# Designing a minibinder for a Microbacterium NIPSNAP family protein

Target, a NIPSNAP family protein from Microbacterium: MITCVVTYTIDPARIEAFEAFARAWMDLVDRHGGIHHGYFLPSEGASDEALALFTFPSLADYEVYRTRFGVDPEFIAADRIRDESGCVLRYERTFMRPLLPSDL

Starting binder, the first reference: QFLSSSSSSSSSISDSPADRRRRIERKEALQAAMRKVLDMIEYYEAIRARNGGSDEIEAILRRLRRDFRSLQSQYADLSPPP

The predicted pose of the binder on its target:
């Protein structure tokens, strides 16, 4: 199991577009072999930071999921929300080993 | 120097409106190219399924699959989604 940790710097003026992107993307991950743990949006603190967490069985399975981005119409549509709105200014992606309550 | 130490694990997509427009155009071109290669793969896979394979059909399919993977990599590098 490998967890993709994505930290976003977003444009707060475009938070609605970011939410639309996030809703579409959570569904896509769940349908393409992953488990999405959710998007976490600004509440208290910085107004421009967000976090997403999702897990795949392996990096190889993550790589297969990535092959859909330019081909699958639903991935294309979700990616277009991000690109056309400019809601994401920067992001960082790291892969971490999950330690989840279900492992107990 | 400080940026390199704090951001080495991922890429930034911060850009101007003109750069964003250019990136979208390049992504659309790659999408069209990937669709065309995929259609060709499906065509030759159907021939193989109907008539049996050959060394020539397998060589064509290997080349097309390699081209498809190259196009996918280029697409992902422009603005990698999570």
């Amino acid at each position: 199991m490998i967890t993709c940790v994505v930290t976003y710097t977003i444009d707060p003026a475009r938070i609605e577009a970011f939410e639309a992107f996030a809703r579409a993307w959570m569904d896509l991950v769940d349908r393409h072999g992953g488990i999405h743990h959710g998007y976490f949006l600004p509440s208290e603190g910085a107004s421009d930071e967000a976090l997403a967490l999702f897990t795949f069985p392996s990096l190889a399975d993550y790589e297969v999921y990535r092959t859909r981005f330019g081909v699958d119409p639903e991935f294309i549509a979700a990616d277009r929300i991000r690109d056309e709105s400019g809601c994401v200014l920067r992001y960082e992606r790291t892969f971490m080993r999950p330690l989840l309550p279900s492992d107990l | 120097q400080f940026l390199s130490s704090s951001s080495s694990s991922s890429s930034s997509i911060s850009d101007s409106p003109a750069d964003r427009r250019r990136r979208i155009e390049r992504k659309e071109a790659l999408q069209a190219a990937m669709r065309k290669v995929l259609d060709m793969i499906e065509y030759y896979e159907a021939i193989r399924a109907r008539n049996g394979g050959s060394d020539e059909i397998e060589a064509i399919l290997r080349r097309l699959r390699r081209d498809f993977r190259s196009l996918q990599s280029q697409y992902a590098d422009l603005s990698p989604p999570p």

All structures and binding effects here are computed predictions, not laboratory measurements.

## Trial 1: Ser6His + Pro82Leu

Could Ser6His + Pro82Leu weaken the interaction with the target?

Prediction: Yes, it likely does. The binder's tail residue Pro82 rests against target Phe21, Trp25 and Phe54, while Ser6 has no stable partner. Proline may suit that aromatic patch, but the variant cannot be placed reliably, leaving the cause uncertain.

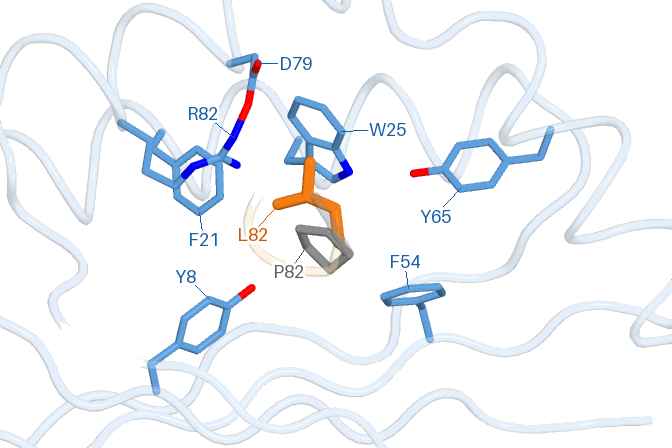
Pro82Leu near target Phe21, Trp25 and Phe54, with the old side chain gray, the new orange and target residues blue. Dashes in these pictures mark polar contacts in a single prediction; only those that persist from model to model count as bonds in the text.

## Trial 2: Ile13Glu + Ser79Thr

Does Ile13Glu + Ser79Thr reduce the binder's affinity?

Prediction: Yes, affinity seems to decrease. Binder loop position 13 loses its hydrophobic contact with target Val88 and Tyr91. Thr79 trades a hydrogen bond to target Arg82 for packing against Phe69 and Asp79. The reference stays.

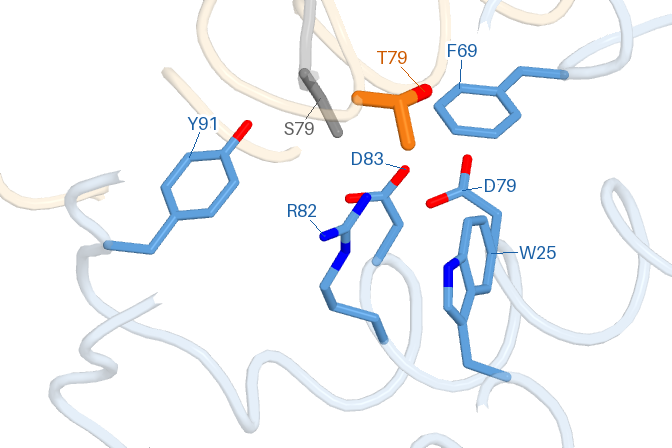
Ser79Thr near target Phe69, Asp79 and Arg82.

## Trial 3: Ser14Ala + Pro81Arg

Does Ser14Ala + Pro81Arg weaken the interaction?

Prediction: No, it is essentially unaffected. Binder position 14 stays unengaged. Arg81 leans on target Tyr91, which proline only grazed, but the binder shifts and its Pro82 leaves target Trp25, perhaps offsetting that. Neither substitution is kept.

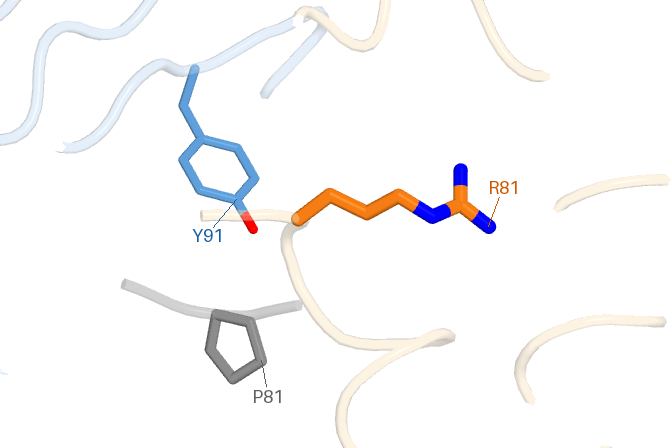
Pro81Arg beside target Tyr91, with the old binder overlaid on the new pose.

## Trial 4: Asp15Glu + Arg63Glu + Pro80Ala

Gain, loss or no change from Asp15Glu + Arg63Glu + Pro80Ala?

Prediction: Gain. Binder position 80 moves from target Tyr91 to Phe21 and Trp25, and its backbone bonds to target Asp79. Unlike proline, alanine has a backbone NH to donate. Glu15 adds a backbone pairing with target strand residue Leu89, while position 63 remains unengaged. The credit cannot be divided, and all three enter the reference.

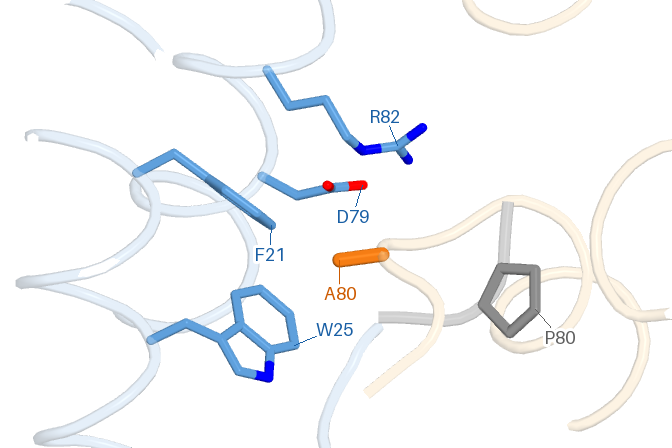
Pro80Ala among target Phe21, Trp25 and Asp79, with the old binder overlaid.

## Trial 5: Arg20His + Ile24Val

Does the Arg20His + Ile24Val variant retain less affinity than the reference?

Prediction: Yes, much less. In the binder's first helix, His20 keeps arginine's hydrogen bond to the target Asp83 backbone but no longer reaches Gly86. Val24, like isoleucine, touches Asp83. These modest changes hardly explain so large a loss.

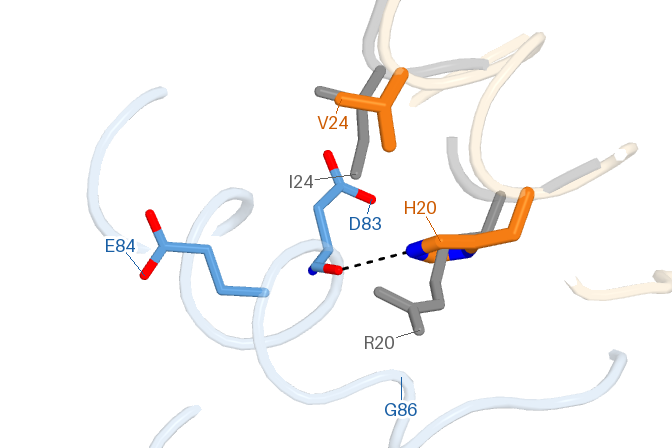
Arg20His and Ile24Val near target Asp83 and Gly86.

## Trial 6: Ser7Met + Ile24Val

Could Ser7Met + Ile24Val weaken the interaction?

Prediction: Unlikely; it should stay similar. The binder's loop gains a contact between Met7 and target Phe95, and Val24 still meets target Asp83. Valine seems tolerated, which points to Arg20His in the previous trial, unless Met7 masks a cost. The reference stays.

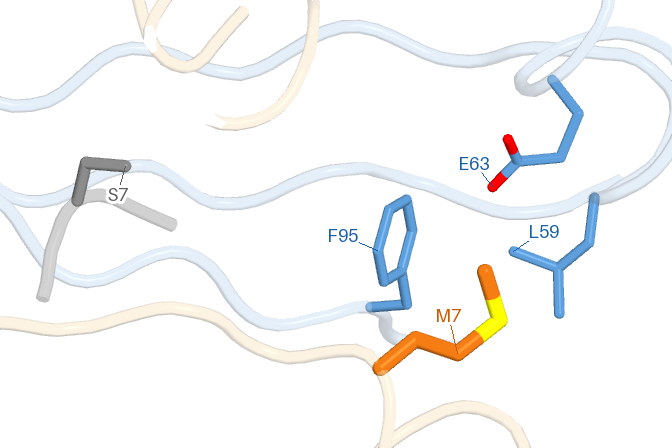
Ser7Met beside target Phe95, with the old binder overlaid.

## Trial 7: Arg20Lys + Ile24Lys + Met34Pro

Does Arg20Lys + Ile24Lys + Met34Pro reduce affinity?

Prediction: Yes, it seems to fall sharply. The original binder residues contact target Gly86, Asp83 and Gly70, but the variant has no dependable placement. Proline may disrupt the first helix, and lysine lacks arginine's broad hydrogen-bonding tip.

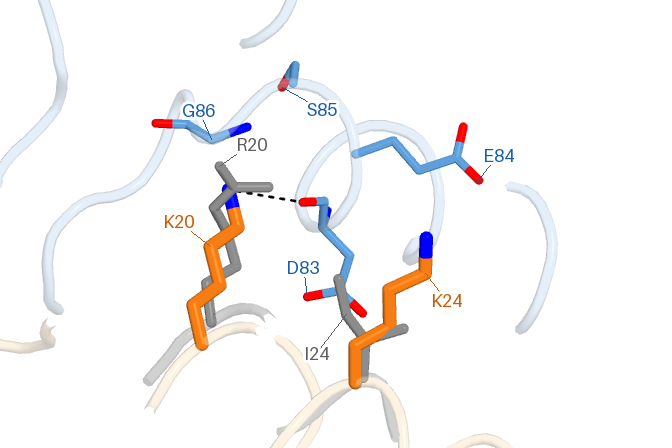
Arg20Lys and Ile24Lys near target Asp83 and Gly86.

## Trial 8: Arg23Glu + Gln72Tyr

Does Arg23Glu + Gln72Tyr weaken the interaction?

Prediction: Yes, greatly. Reversing the charge at binder position 23 removes a salt bridge to target Asp83, probably outweighing any relief from leaving target Arg82. In the second helix, Tyr72 swaps a bond to the target Thr67 backbone for one to Arg66. The binder shifts and loses its pairing with target Leu89.

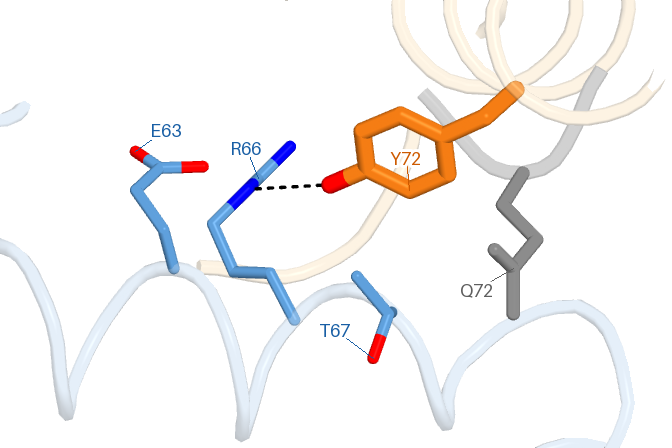
Gln72Tyr beside target Arg66 and Thr67.

## Trial 9: Ser14Arg + Leu38Met

Gain, loss or no change from Ser14Arg + Leu38Met?

Prediction: Gain. Binder Arg14 gives up serine's hydrogen bond to target Arg90 and forms a salt bridge with Asp48, still resting on Leu89. Position 38 has no lasting target contact either way, so the new charge pair is the likelier cause. Both substitutions join the reference.

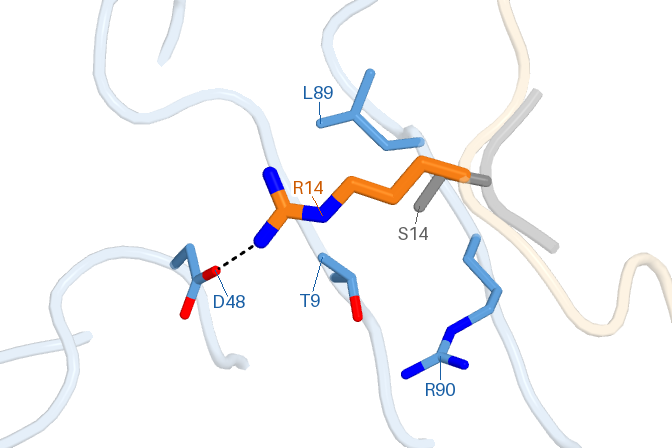
Ser14Arg near target Asp48, Leu89 and Arg90.

## Trial 10: Ile24Arg + Met34Arg + Asp39Ser

Does the Ile24Arg + Met34Arg + Asp39Ser variant retain less affinity?

Prediction: Yes, far less. Binder Arg24 still touches target Asp83 without forming a salt bridge. Arg34 bonds to the backbone of target Gly70, which methionine only brushed, and position 39 stays unengaged. Binder Phe68 loses target Val71, but the contacts do not fully explain the drop.

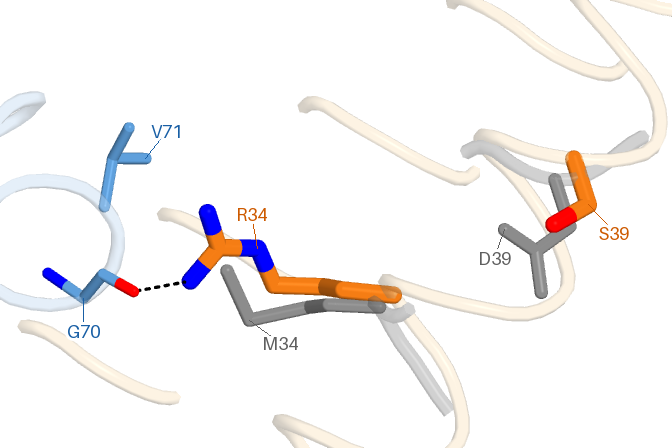
Met34Arg and Asp39Ser, with target Gly70 and Val71.

## Trial 11: Arg14Phe + Arg20His + Pro81Glu

Could Arg14Phe + Arg20His + Pro81Glu weaken the interaction?

Prediction: Yes, it likely does. Binder Phe14 lies against target Thr9, Leu89 and Arg90 but forfeits the Asp48 salt bridge, and His20 again misses target Gly86. Glu81 leaves target Val6, Tyr8 and Tyr91 to bond with Tyr62 and Arg93, apparently too little to make up for both arginines.

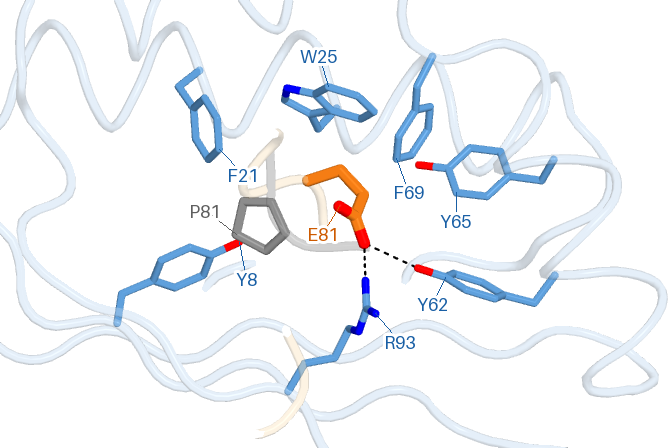
Pro81Glu near target Tyr8, Tyr62 and Arg93.

## Trial 12: Ser12Ile + Arg20Ala + Leu78Phe

Does Ser12Ile + Arg20Ala + Leu78Phe reduce affinity?

Prediction: Yes, it seems to drop steeply. Binder Ala20 loses arginine's hold on target Asp83 and Gly86. Ile12 replaces a backbone bond to target Arg90 with packing on Thr9, Leu89 and Arg90, while Phe78 keeps its backbone bond to target Arg82. The binder shifts, and losing Arg20 is again a plausible cause.

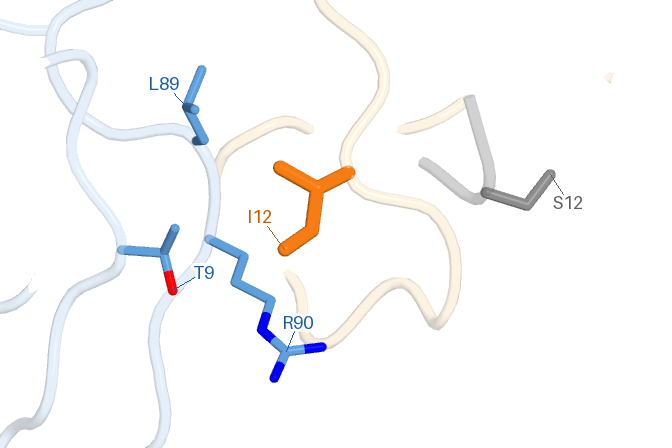
Ser12Ile near target Thr9, Leu89 and Arg90, with the old binder overlaid.

## Trial 13: Ser12Ala + Glu15Gln

Does Ser12Ala + Glu15Gln weaken the interaction?

Prediction: Yes, it does. The binder loop loses its backbone bonds to target Arg90 and Leu89, and binder Arg14 parts from target Asp48. The side chains may help position the backbone that makes these bonds.

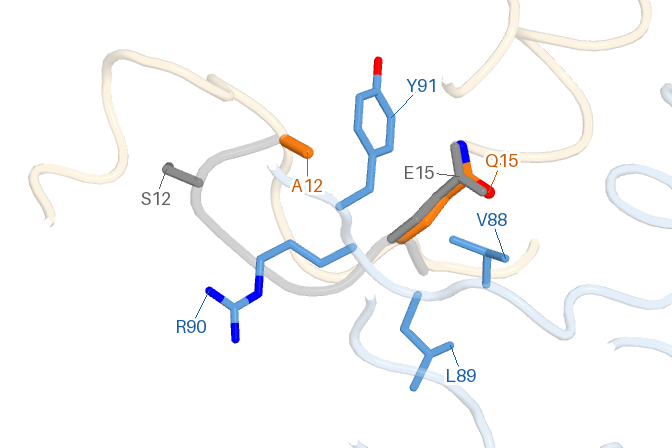
Ser12Ala and Glu15Gln beside target Leu89 and Arg90.

## Trial 14: Ser8Asp + Ile24Asn + Pro81Val

Gain, loss or no change from Ser8Asp + Ile24Asn + Pro81Val?

Prediction: A large loss. Binder Asp8 loses a glancing contact with target Arg93, and Val81 exchanges target Val6, Tyr8 and Tyr91 for Trp25. Asn24 gains a bond to the target Asp83 backbone, yet this is another losing variant with a polar residue there, hinting that the position prefers a nonpolar one.

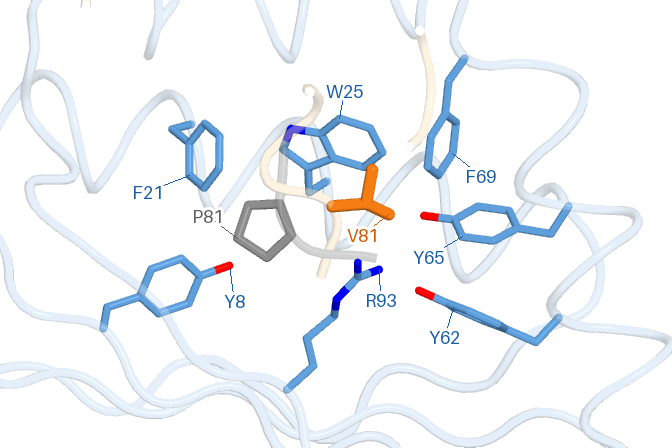
Pro81Val near target Tyr8 and Trp25.

## Trial 15: Lys27Asp + Ala76Gly

Does the Lys27Asp + Ala76Gly variant retain less affinity?

Prediction: Yes, much less. Binder Lys27 forms salt bridges with target Asp79 and Asp83, whereas aspartate breaks them and probably repels Asp83. Gly76 loses alanine's packing against target Arg66 and Phe69 and may loosen the second helix. The binder shifts.

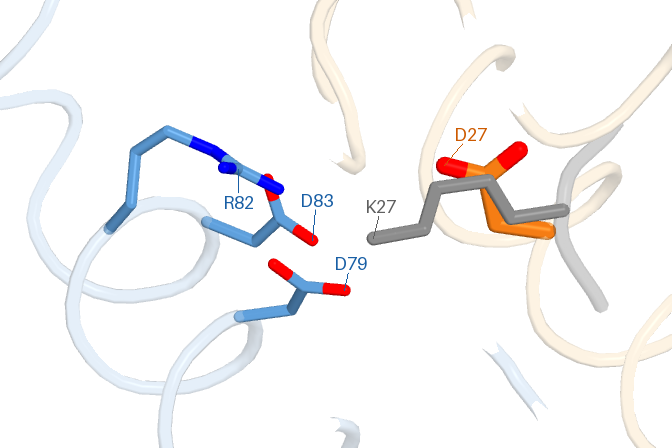
Lys27Asp near target Asp79, Arg82 and Asp83.

## Trial 16: Ile13Glu + Ser79Thr + Pro81Gly

Could Ile13Glu + Ser79Thr + Pro81Gly weaken the interaction?

Prediction: Unlikely; it should strengthen it. Where serine touched target Phe69, binder Thr79 also meets Trp25 and Asp79, and its backbone bonds to Tyr91 and Arg93. Gly81 trades proline's packing for a backbone bond to target Arg93.

Ile13Glu + Ser79Thr fared worse in trial 2, but in this reference binder Ile13 has only faint contacts to lose, and flexible glycine may let the tail settle along the target strand. All three are kept.

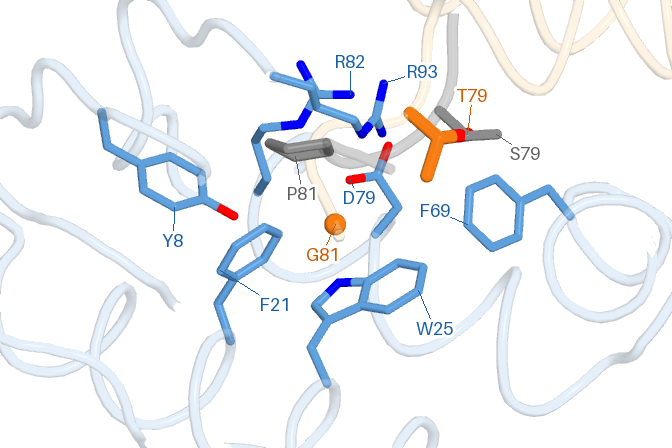
Pro81Gly and Ser79Thr near target Trp25, Phe69 and Arg93.

## What this target wants from a binder

The best design combines trials 4, 9 and 16. It has a confidently modelled interface and is predicted to bind far better than the start.

Final binder: QFLSSSSSSSSSERESPADRRRRIERKEALQAAMRKVMDMIEYYEAIRARNGGSDEIEAILRELRRDFRSLQSQYADLTAGP

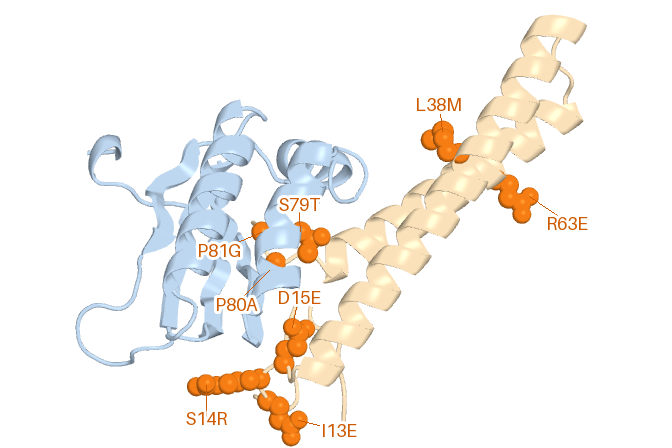
The final complex, with the target pale blue, the binder pale orange and side chains differing from the start as orange spheres.

The predictions favor positive charge along the binder's first helix: Arg23 and Lys27 for target Asp83 and Asp79, and Arg20 reaching the backbone of target Asp83 and Glu84. Position 24 appears to suit isoleucine or valine.

In the binder loop, they favor Ser12 and Glu15 bonding through their backbones to target Arg90 and Leu89, with Arg14 reaching Asp48. On the second helix, Ala76 rests against target Phe69 and Asp77 pairs with target Arg66. The tail does best with small residues, Thr79, Ala80 and Gly81, whose backbones bond to target Tyr8, Asp79, Tyr91 and Arg93, followed by Pro82 against the aromatic Trp25 and Phe54.

Because substitutions come in groups, these preferences are inferences. The predictions argue against replacing binder Arg20, placing acids at 23 or 27, putting polar residues at 24 or proline in the first helix, and disturbing the loop's backbone pairing.